A glutamate on one helix of a YdeI/OmpD-associated family protein from Flavobacterium lies in the curl of an antibody's heavy-chain CDR-H3 loop. Around it are more acidic residues and, on another helix, a partly hydrophobic face that meets the light chain. The binder is the antibody's Fv fragment.

Target sequence: MIHLAPDESTYGMPISEEFQEVLASDPEGSDWFHQLTPGKQRSLLHVINKIKSSQLKIQRSFVILEHLKRQQGKLDYQILNQDIKAFNEKMSL

Starting design: VH: EVKLVESGPELKKPGETVKISCKASGFTSKAKNMNWVKQAPGKGLKWMGWINIKTATPTYADDFKGRFAFSLETSASTAYLQINNLKNEDTATYFCARGFRRSPHLDYWGQGTTLTVSS VL: DIVMTQAPATLSVTPGDRVSLSCRASQSVGTFLYWYQQKSHESPRLLLKYAVFLASGIPSRFSGSGSGSDFTLTINSVEPEDVGMYYCQNGDQLSVTFGGGTKLEIK

That glutamate is E21. Target residues carry no prefix, while H: and L: mark the binder's heavy and light chains, each numbered sequentially. All structures and binding effects here are computed, and only experiments could confirm them. Each mutant is built on, and compared with, the best design so far, called the incumbent.

## Mutant 1: H:100

Problem: H:F100 in CDR-H3 rests against E21, A24 and S25. What does F to L at position H:100 do?

Solution: It is predicted to impair binding severely, and no reliable complex emerges. Leucine is also hydrophobic, so the ring's broad, flat shape may be what suits this stretch of helix.

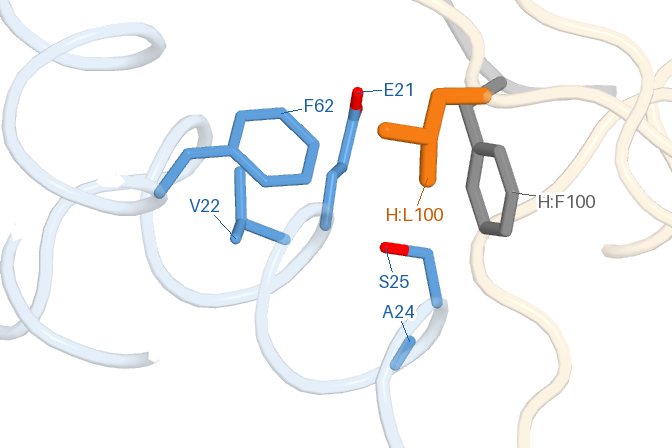
F to L at position H:100 near E21, A24 and S25, with the old side chain gray, the new one orange and target residues blue. Here and below, any dashes link polar atoms that lie close in one sampled model; the discussion ignores those that don't recur across predictions.

## Mutant 2: H:101

Problem: H:R101 forms a salt bridge with E17, and its backbone hydrogen-bonds to E21. What follows from R to G at position H:101?

Solution: Predicted affinity is far lower, and the binder cannot be placed with confidence. Glycine gives up the charge pair and probably loosens the loop too.

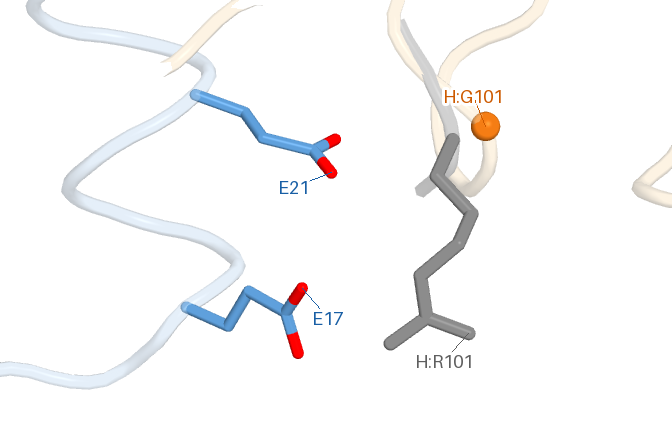
R to G at position H:101, with E17 and E21.

## Mutant 3: L:31

Problem: L:T31 in CDR-L1 hydrogen-bonds to Q59 and lies against Q59 and M91. How does T to I at position L:31 fare?

Solution: It ranks about the same, so the incumbent stays. Isoleucine contacts Q55 and Q59 but has no hydroxyl for the hydrogen bond, and some packing elsewhere on I58, Q59 and F87 disappears. The new contact may offset these losses.

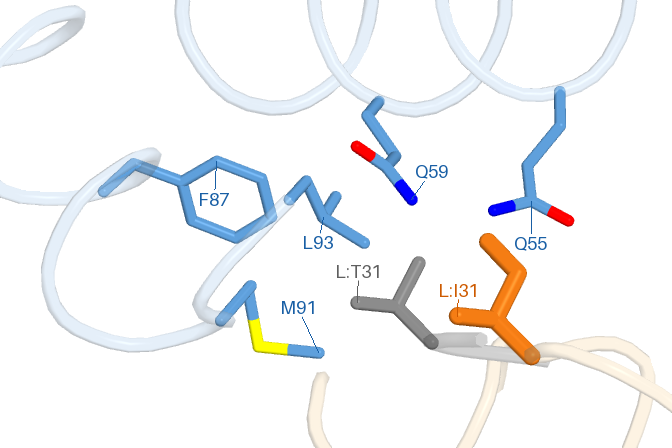
T to I at position L:31, with Q55, Q59 and M91.

## Mutant 4: H:98

Problem: H:R98, at the base of CDR-H3, hydrogen-bonds to the backbone of A24. What is the effect of R to G at position H:98?

Solution: The mutant ranks far worse and has no dependable docking. Glycine cannot reach A24, and the arginine may also have braced the loop.

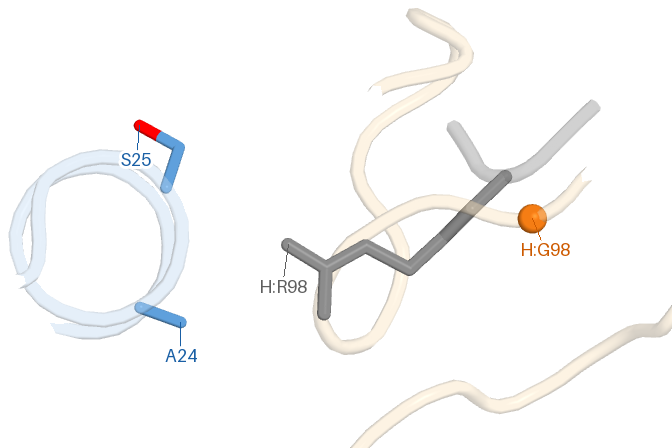
R to G at position H:98, with A24 and S25.

## Mutant 5: H:100

Problem: The H:F100 ring covers E21, A24 and S25. What about F to I at position H:100?

Solution: Isoleucine is predicted to diminish binding sharply, leaving the complex uncertain. With both branched aliphatic side chains faring poorly, greasiness alone seems insufficient here.

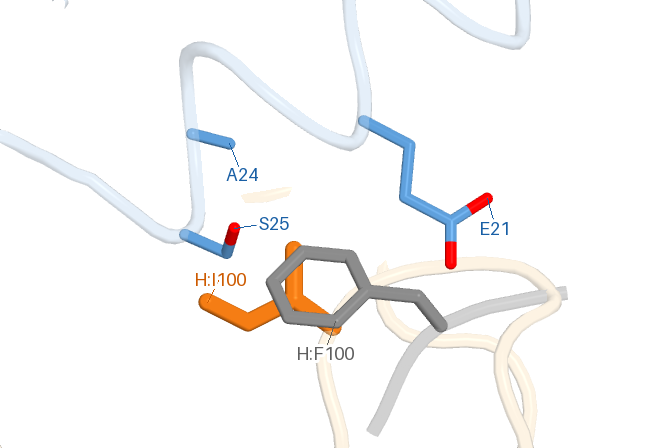
F to I at position H:100, with E21, A24 and S25.

## Mutant 6: H:98, H:102, L:31, L:53

Problem: This mutant combines R to G at position H:98, R to S at H:102, T to L at L:31 and F to R at L:53. The old residues meet, respectively, A24; E17, E18 and E21; Q59 and M91; and F62, V63, E66 and F87. How does it rank?

Solution: It ranks far worse, without a credible bound structure. Glycine at H:98 was very costly alone, so little can be learned about the other substitutions.

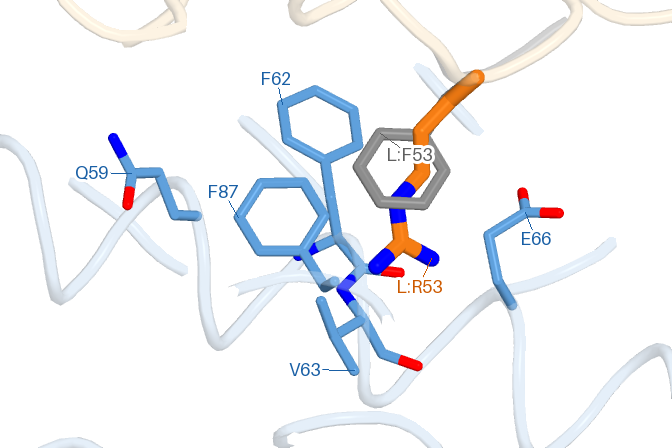
F to R at position L:53, laid onto the earlier design's pose, with F62, V63, E66 and F87.

## Mutant 7: H:102

Problem: H:R102 lies along E17, E18 and E21, forming salt bridges with the first two and a backbone hydrogen bond with the last. What does R to K at position H:102 change?

Solution: Predicted affinity is higher, and this mutant becomes the incumbent. Lysine keeps everything except the E17 salt bridge. The contacts do not explain the gain, though a slimmer cation may fit more easily among the glutamates.

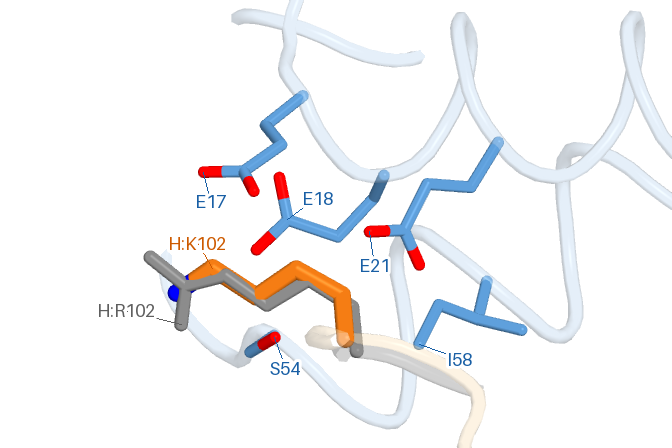
R to K at position H:102, with E17, E18 and E21.

## Mutant 8: H:101, H:102, H:103, H:107

Problem: Take R to K at position H:101, K to A at H:102, S to G at H:103 and D to Y at H:107. The first two old residues pair with E17 and E18, the serine hydrogen-bonds to E21 and contacts I58, and the aspartate grazes S25. What happens?

Solution: The set is predicted to impair binding greatly, and no trustworthy pose remains. Lost charge and a floppier loop are plausible causes, but no substitution is isolated.

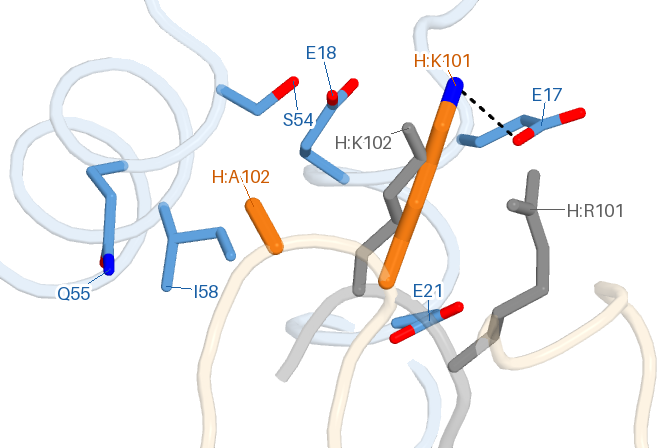
K to A at position H:102 and R to K at H:101, with E17, E18 and E21.

## Mutant 9: H:100

Problem: H:F100 still contacts E21, A24 and S25, now with lysine at H:102. How does F to L at position H:100 behave in this setting?

Solution: Predicted affinity is again far lower, with no convincing complex. The apparent need for the ring holds with either cation at H:102.

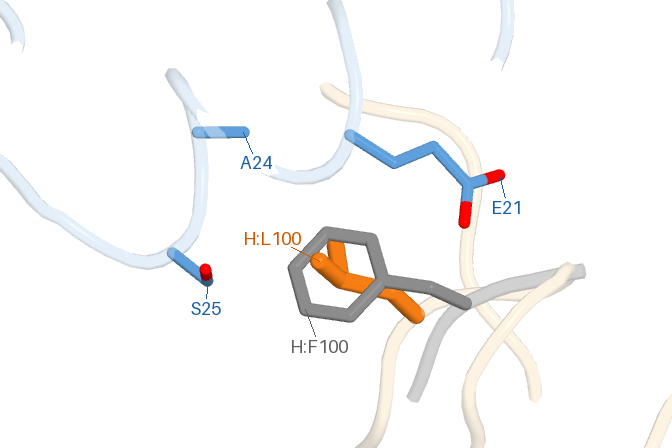
F to L at position H:100, with E21, A24 and S25.

## Mutant 10: L:30

Problem: L:G30 in CDR-L1 only brushes Q55. What comes of G to N at position L:30?

Solution: It is predicted to boost binding and is carried forward. Asparagine lies against Q55 and hydrogen-bonds to it, an amide pairing that probably contributes to the gain. Elsewhere H:H105 settles against S25 and L:K49 gains a hydrogen bond to it, while L:T31 loses its bond to Q59.

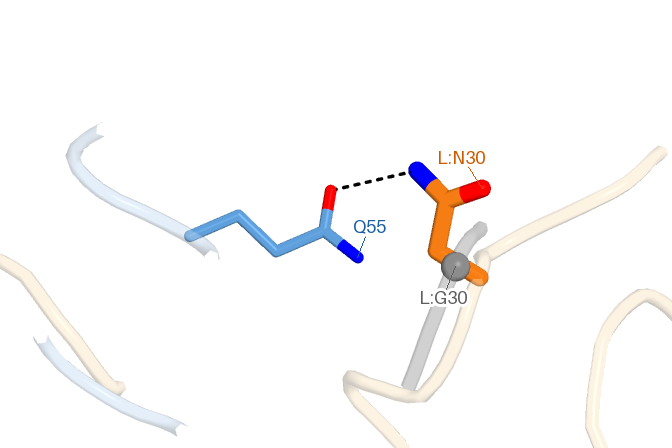
G to N at position L:30, with Q55.

## Mutant 11: L:31

Problem: Next to L:N30, L:T31 now rests on M91. What does T to I at position L:31 do here?

Solution: This time it ranks far worse. Isoleucine contacts Q59 and M91, and H:S103 regains a hydrogen bond to E21. However, the newly gained S25 contacts vanish, as does a bond from L:Y50 to the Q55 backbone. Since isoleucine was neutral beside glycine, it may disturb the arrangement that asparagine supports.

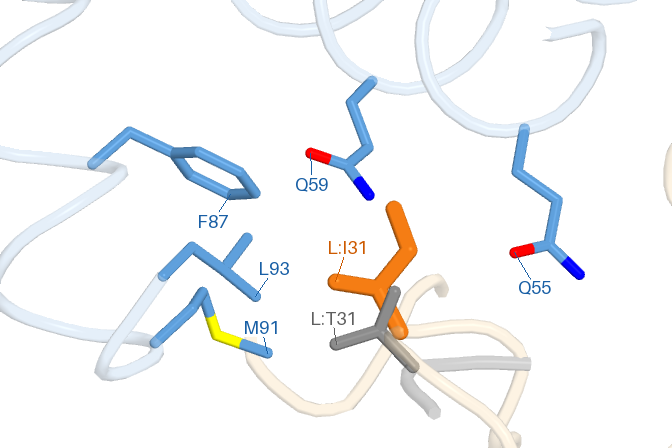
T to I at position L:31, with Q55, Q59 and M91.

## Mutant 12: H:101, H:103, L:30, L:96

Problem: The substitutions are R to P at position H:101, S to L at H:103, N to G at L:30 and V to W at L:96. The arginine pairs with E17 and E21, the serine meets E21 and I58, the asparagine bonds to Q55, and the valine has no stable contact. What is the net effect?

Solution: Together they are predicted to diminish binding greatly. Leucine nestles among E21, V22, I58 and F62, but proline only skims E21, glycine drops the Q55 bond, and tryptophan finds no lasting partner. The lost polar contacts probably outweigh any added packing.

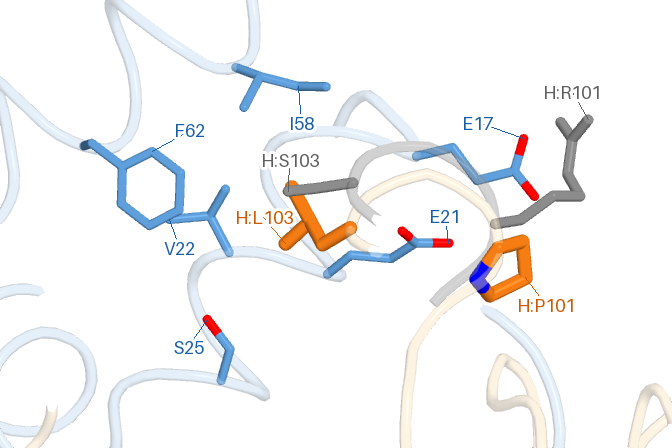
S to L at position H:103 and R to P at H:101, with E17, E21, V22, I58 and F62.

## Mutant 13: L:32

Problem: L:F32 in CDR-L1 leans on Q55 and I58. What is the result of F to K at position L:32?

Solution: Predicted affinity is essentially unchanged, and the incumbent stays. Lysine hardly reaches Q55 and L:Y50 loses its bond there, but H:S103 bonds to E21 and L:T31 to Q59. This ring seems dispensable, perhaps because those contacts compensate.

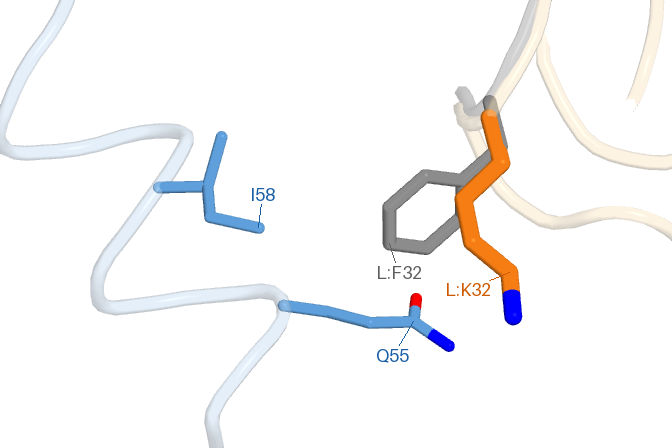
F to K at position L:32, with Q55 and I58.

## Mutant 14: H:105, L:32, L:53, L:56

Problem: Consider H to K at position H:105, F to V at L:32, F to P at L:53 and S to T at L:56. The histidine contacts S25, L:F32 meets Q55 and I58, L:F53 covers F62, E66 and F87, and the serine grazes P27. Where does the mutant rank?

Solution: It ranks far worse. Lysine hydrogen-bonds to S25, but valine, proline and threonine merely brush Q55, E66 and E28, respectively, and light-chain hydrogen bonds to Q55 and S25 disappear. Uncovering the aromatic F62 and F87 is a likely cost, though it is not tested alone.

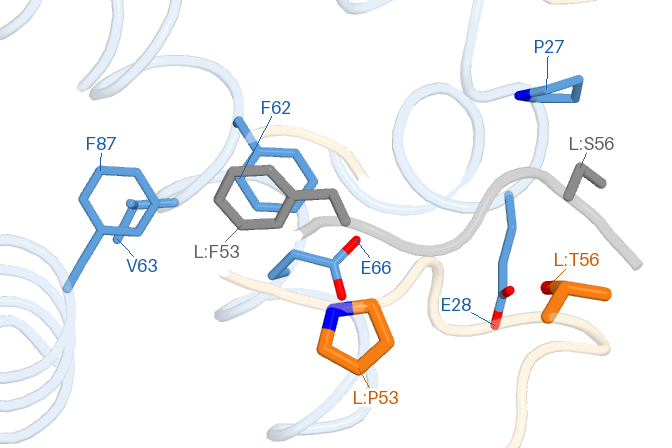
F to P at position L:53 and S to T at L:56, with P27, E28, F62, E66 and F87.

## Mutant 15: H:32, H:99, H:101, L:32

Problem: Here we have K to T at position H:32, G to S at H:99, R to P at H:101 and F to K at L:32. The lysine skims Q20 and E21, the glycine has no regular partner, the arginine bonds to E17 and E21, and the ring meets Q55 and I58. How is binding affected?

Solution: Predicted affinity is lower. Threonine and serine make no persistent contact, and the new lysine lies against Q55. Proline is the natural suspect, having neither a charge for E17 nor a backbone NH for E21, although H:K102 takes over the E17 salt bridge.

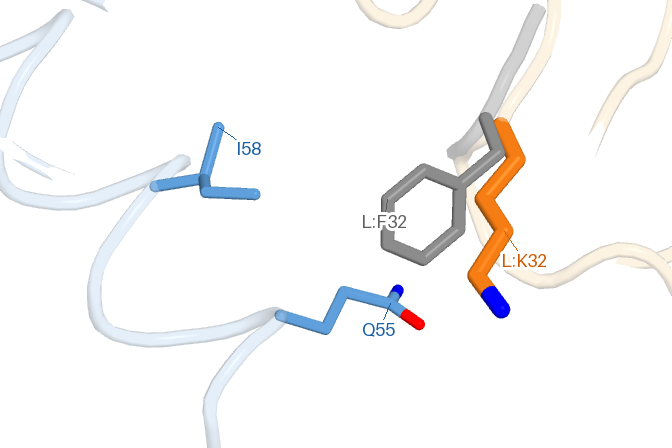
F to K at position L:32, with Q55 and I58.

## Mutant 16: H:102, H:103, H:107, L:30

Problem: This mutant carries K to R at position H:102, S to D at H:103, D to Q at H:107 and N to K at L:30. The old residues touch, in order, the three glutamates; E21 and I58; A24 and S25, lightly; and Q55. What do you expect?

Solution: It is predicted to impair binding severely, and the pose is left unresolved. Both earlier gains are removed, and aspartate may be repelled by E21. Their separate costs are unknown.

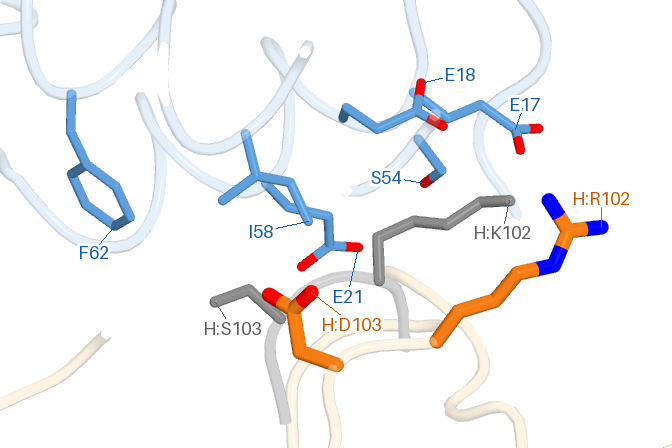
K to R at position H:102 and S to D at H:103, with E17, E18, E21 and I58.

## Mutant 17: H:103, H:105, L:32, L:51

Problem: Take S to L at position H:103, H to F at H:105, F to K at L:32 and A to V at L:51. The serine meets E21 and I58, the histidine S25, and the phenylalanine Q55 and I58, while the alanine has no consistent contact. What is the outcome?

Solution: The combination is predicted to improve binding and becomes the incumbent. Leucine keeps the backbone bond to E21 and fits against E21, V22 and I58. The new phenylalanine spans S25 and F62, valine reaches M91, and lysine rests on Q55. Some hydrogen bonds to S25 and Q55 are lost, while L:T31 regains Q59. Added hydrophobic contact probably explains the gain, but no single substitution can claim it.

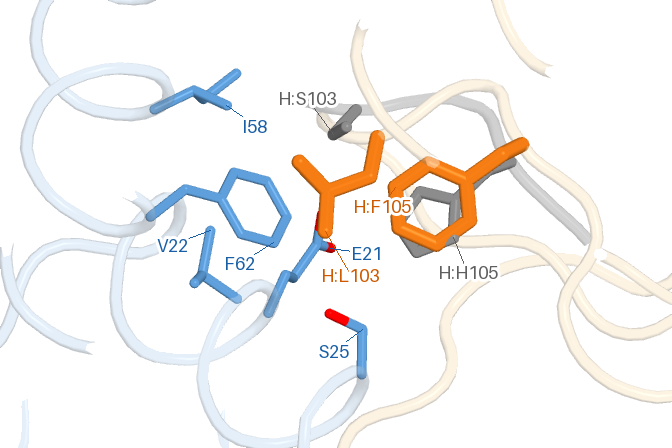
S to L at position H:103 and H to F at H:105, with E21, V22, S25, I58 and F62.

## What the target favors

Mutant 17 is the best design overall. It ranks far better than the start, and its interface is predicted with confidence. It carries H:K102, H:L103, H:F105, L:N30, L:K32 and L:V51.

Final design: VH: EVKLVESGPELKKPGETVKISCKASGFTSKAKNMNWVKQAPGKGLKWMGWINIKTATPTYADDFKGRFAFSLETSASTAYLQINNLKNEDTATYFCARGFRKLPFLDYWGQGTTLTVSS VL: DIVMTQAPATLSVTPGDRVSLSCRASQSVNTKLYWYQQKSHESPRLLLKYVVFLASGIPSRFSGSGSGSDFTLTINSVEPEDVGMYYCQNGDQLSVTFGGGTKLEIK

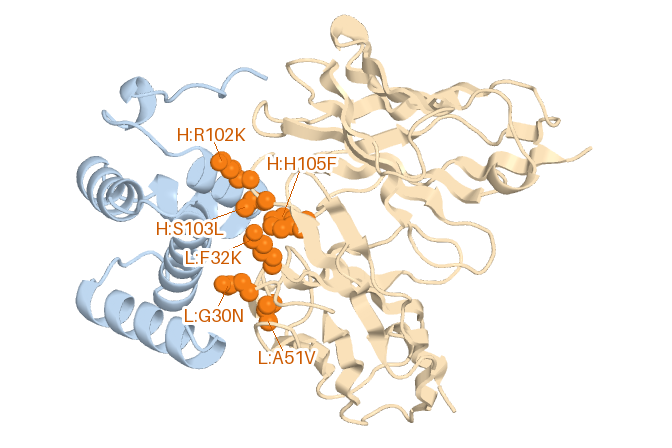
The final complex, with the target pale blue, the binder pale orange and side chains that differ from the start as orange spheres.

The predictions favor a CDR-H3 that hydrogen-bonds to E21 through its backbone and offers cations to the neighboring glutamates: arginine at H:101 for E17 and lysine at H:102 for E18. They favor an aromatic ring at H:100 over A24 and S25. H:R98 is also worth keeping, although it is not among the final contacts.

Beyond the acidic patch, the modelled interface favors hydrophobic side chains. H:L103 meets V22 and I58, H:F105, L:Y50 and L:F53 surround F62, and L:V51 and L:V52 reach M91, though none is tested individually. Near Q55 and Q59, small polar residues do well, namely asparagine at L:30 and threonine at L:31, while L:32 tolerates lysine.

The predictions argue against leucine or isoleucine at H:100, glycine at H:98 or H:101, and isoleucine at L:31 beside L:N30. Proline at H:101 or L:53 and aspartate at H:103 also look unfavorable, but that evidence comes only from combined substitutions.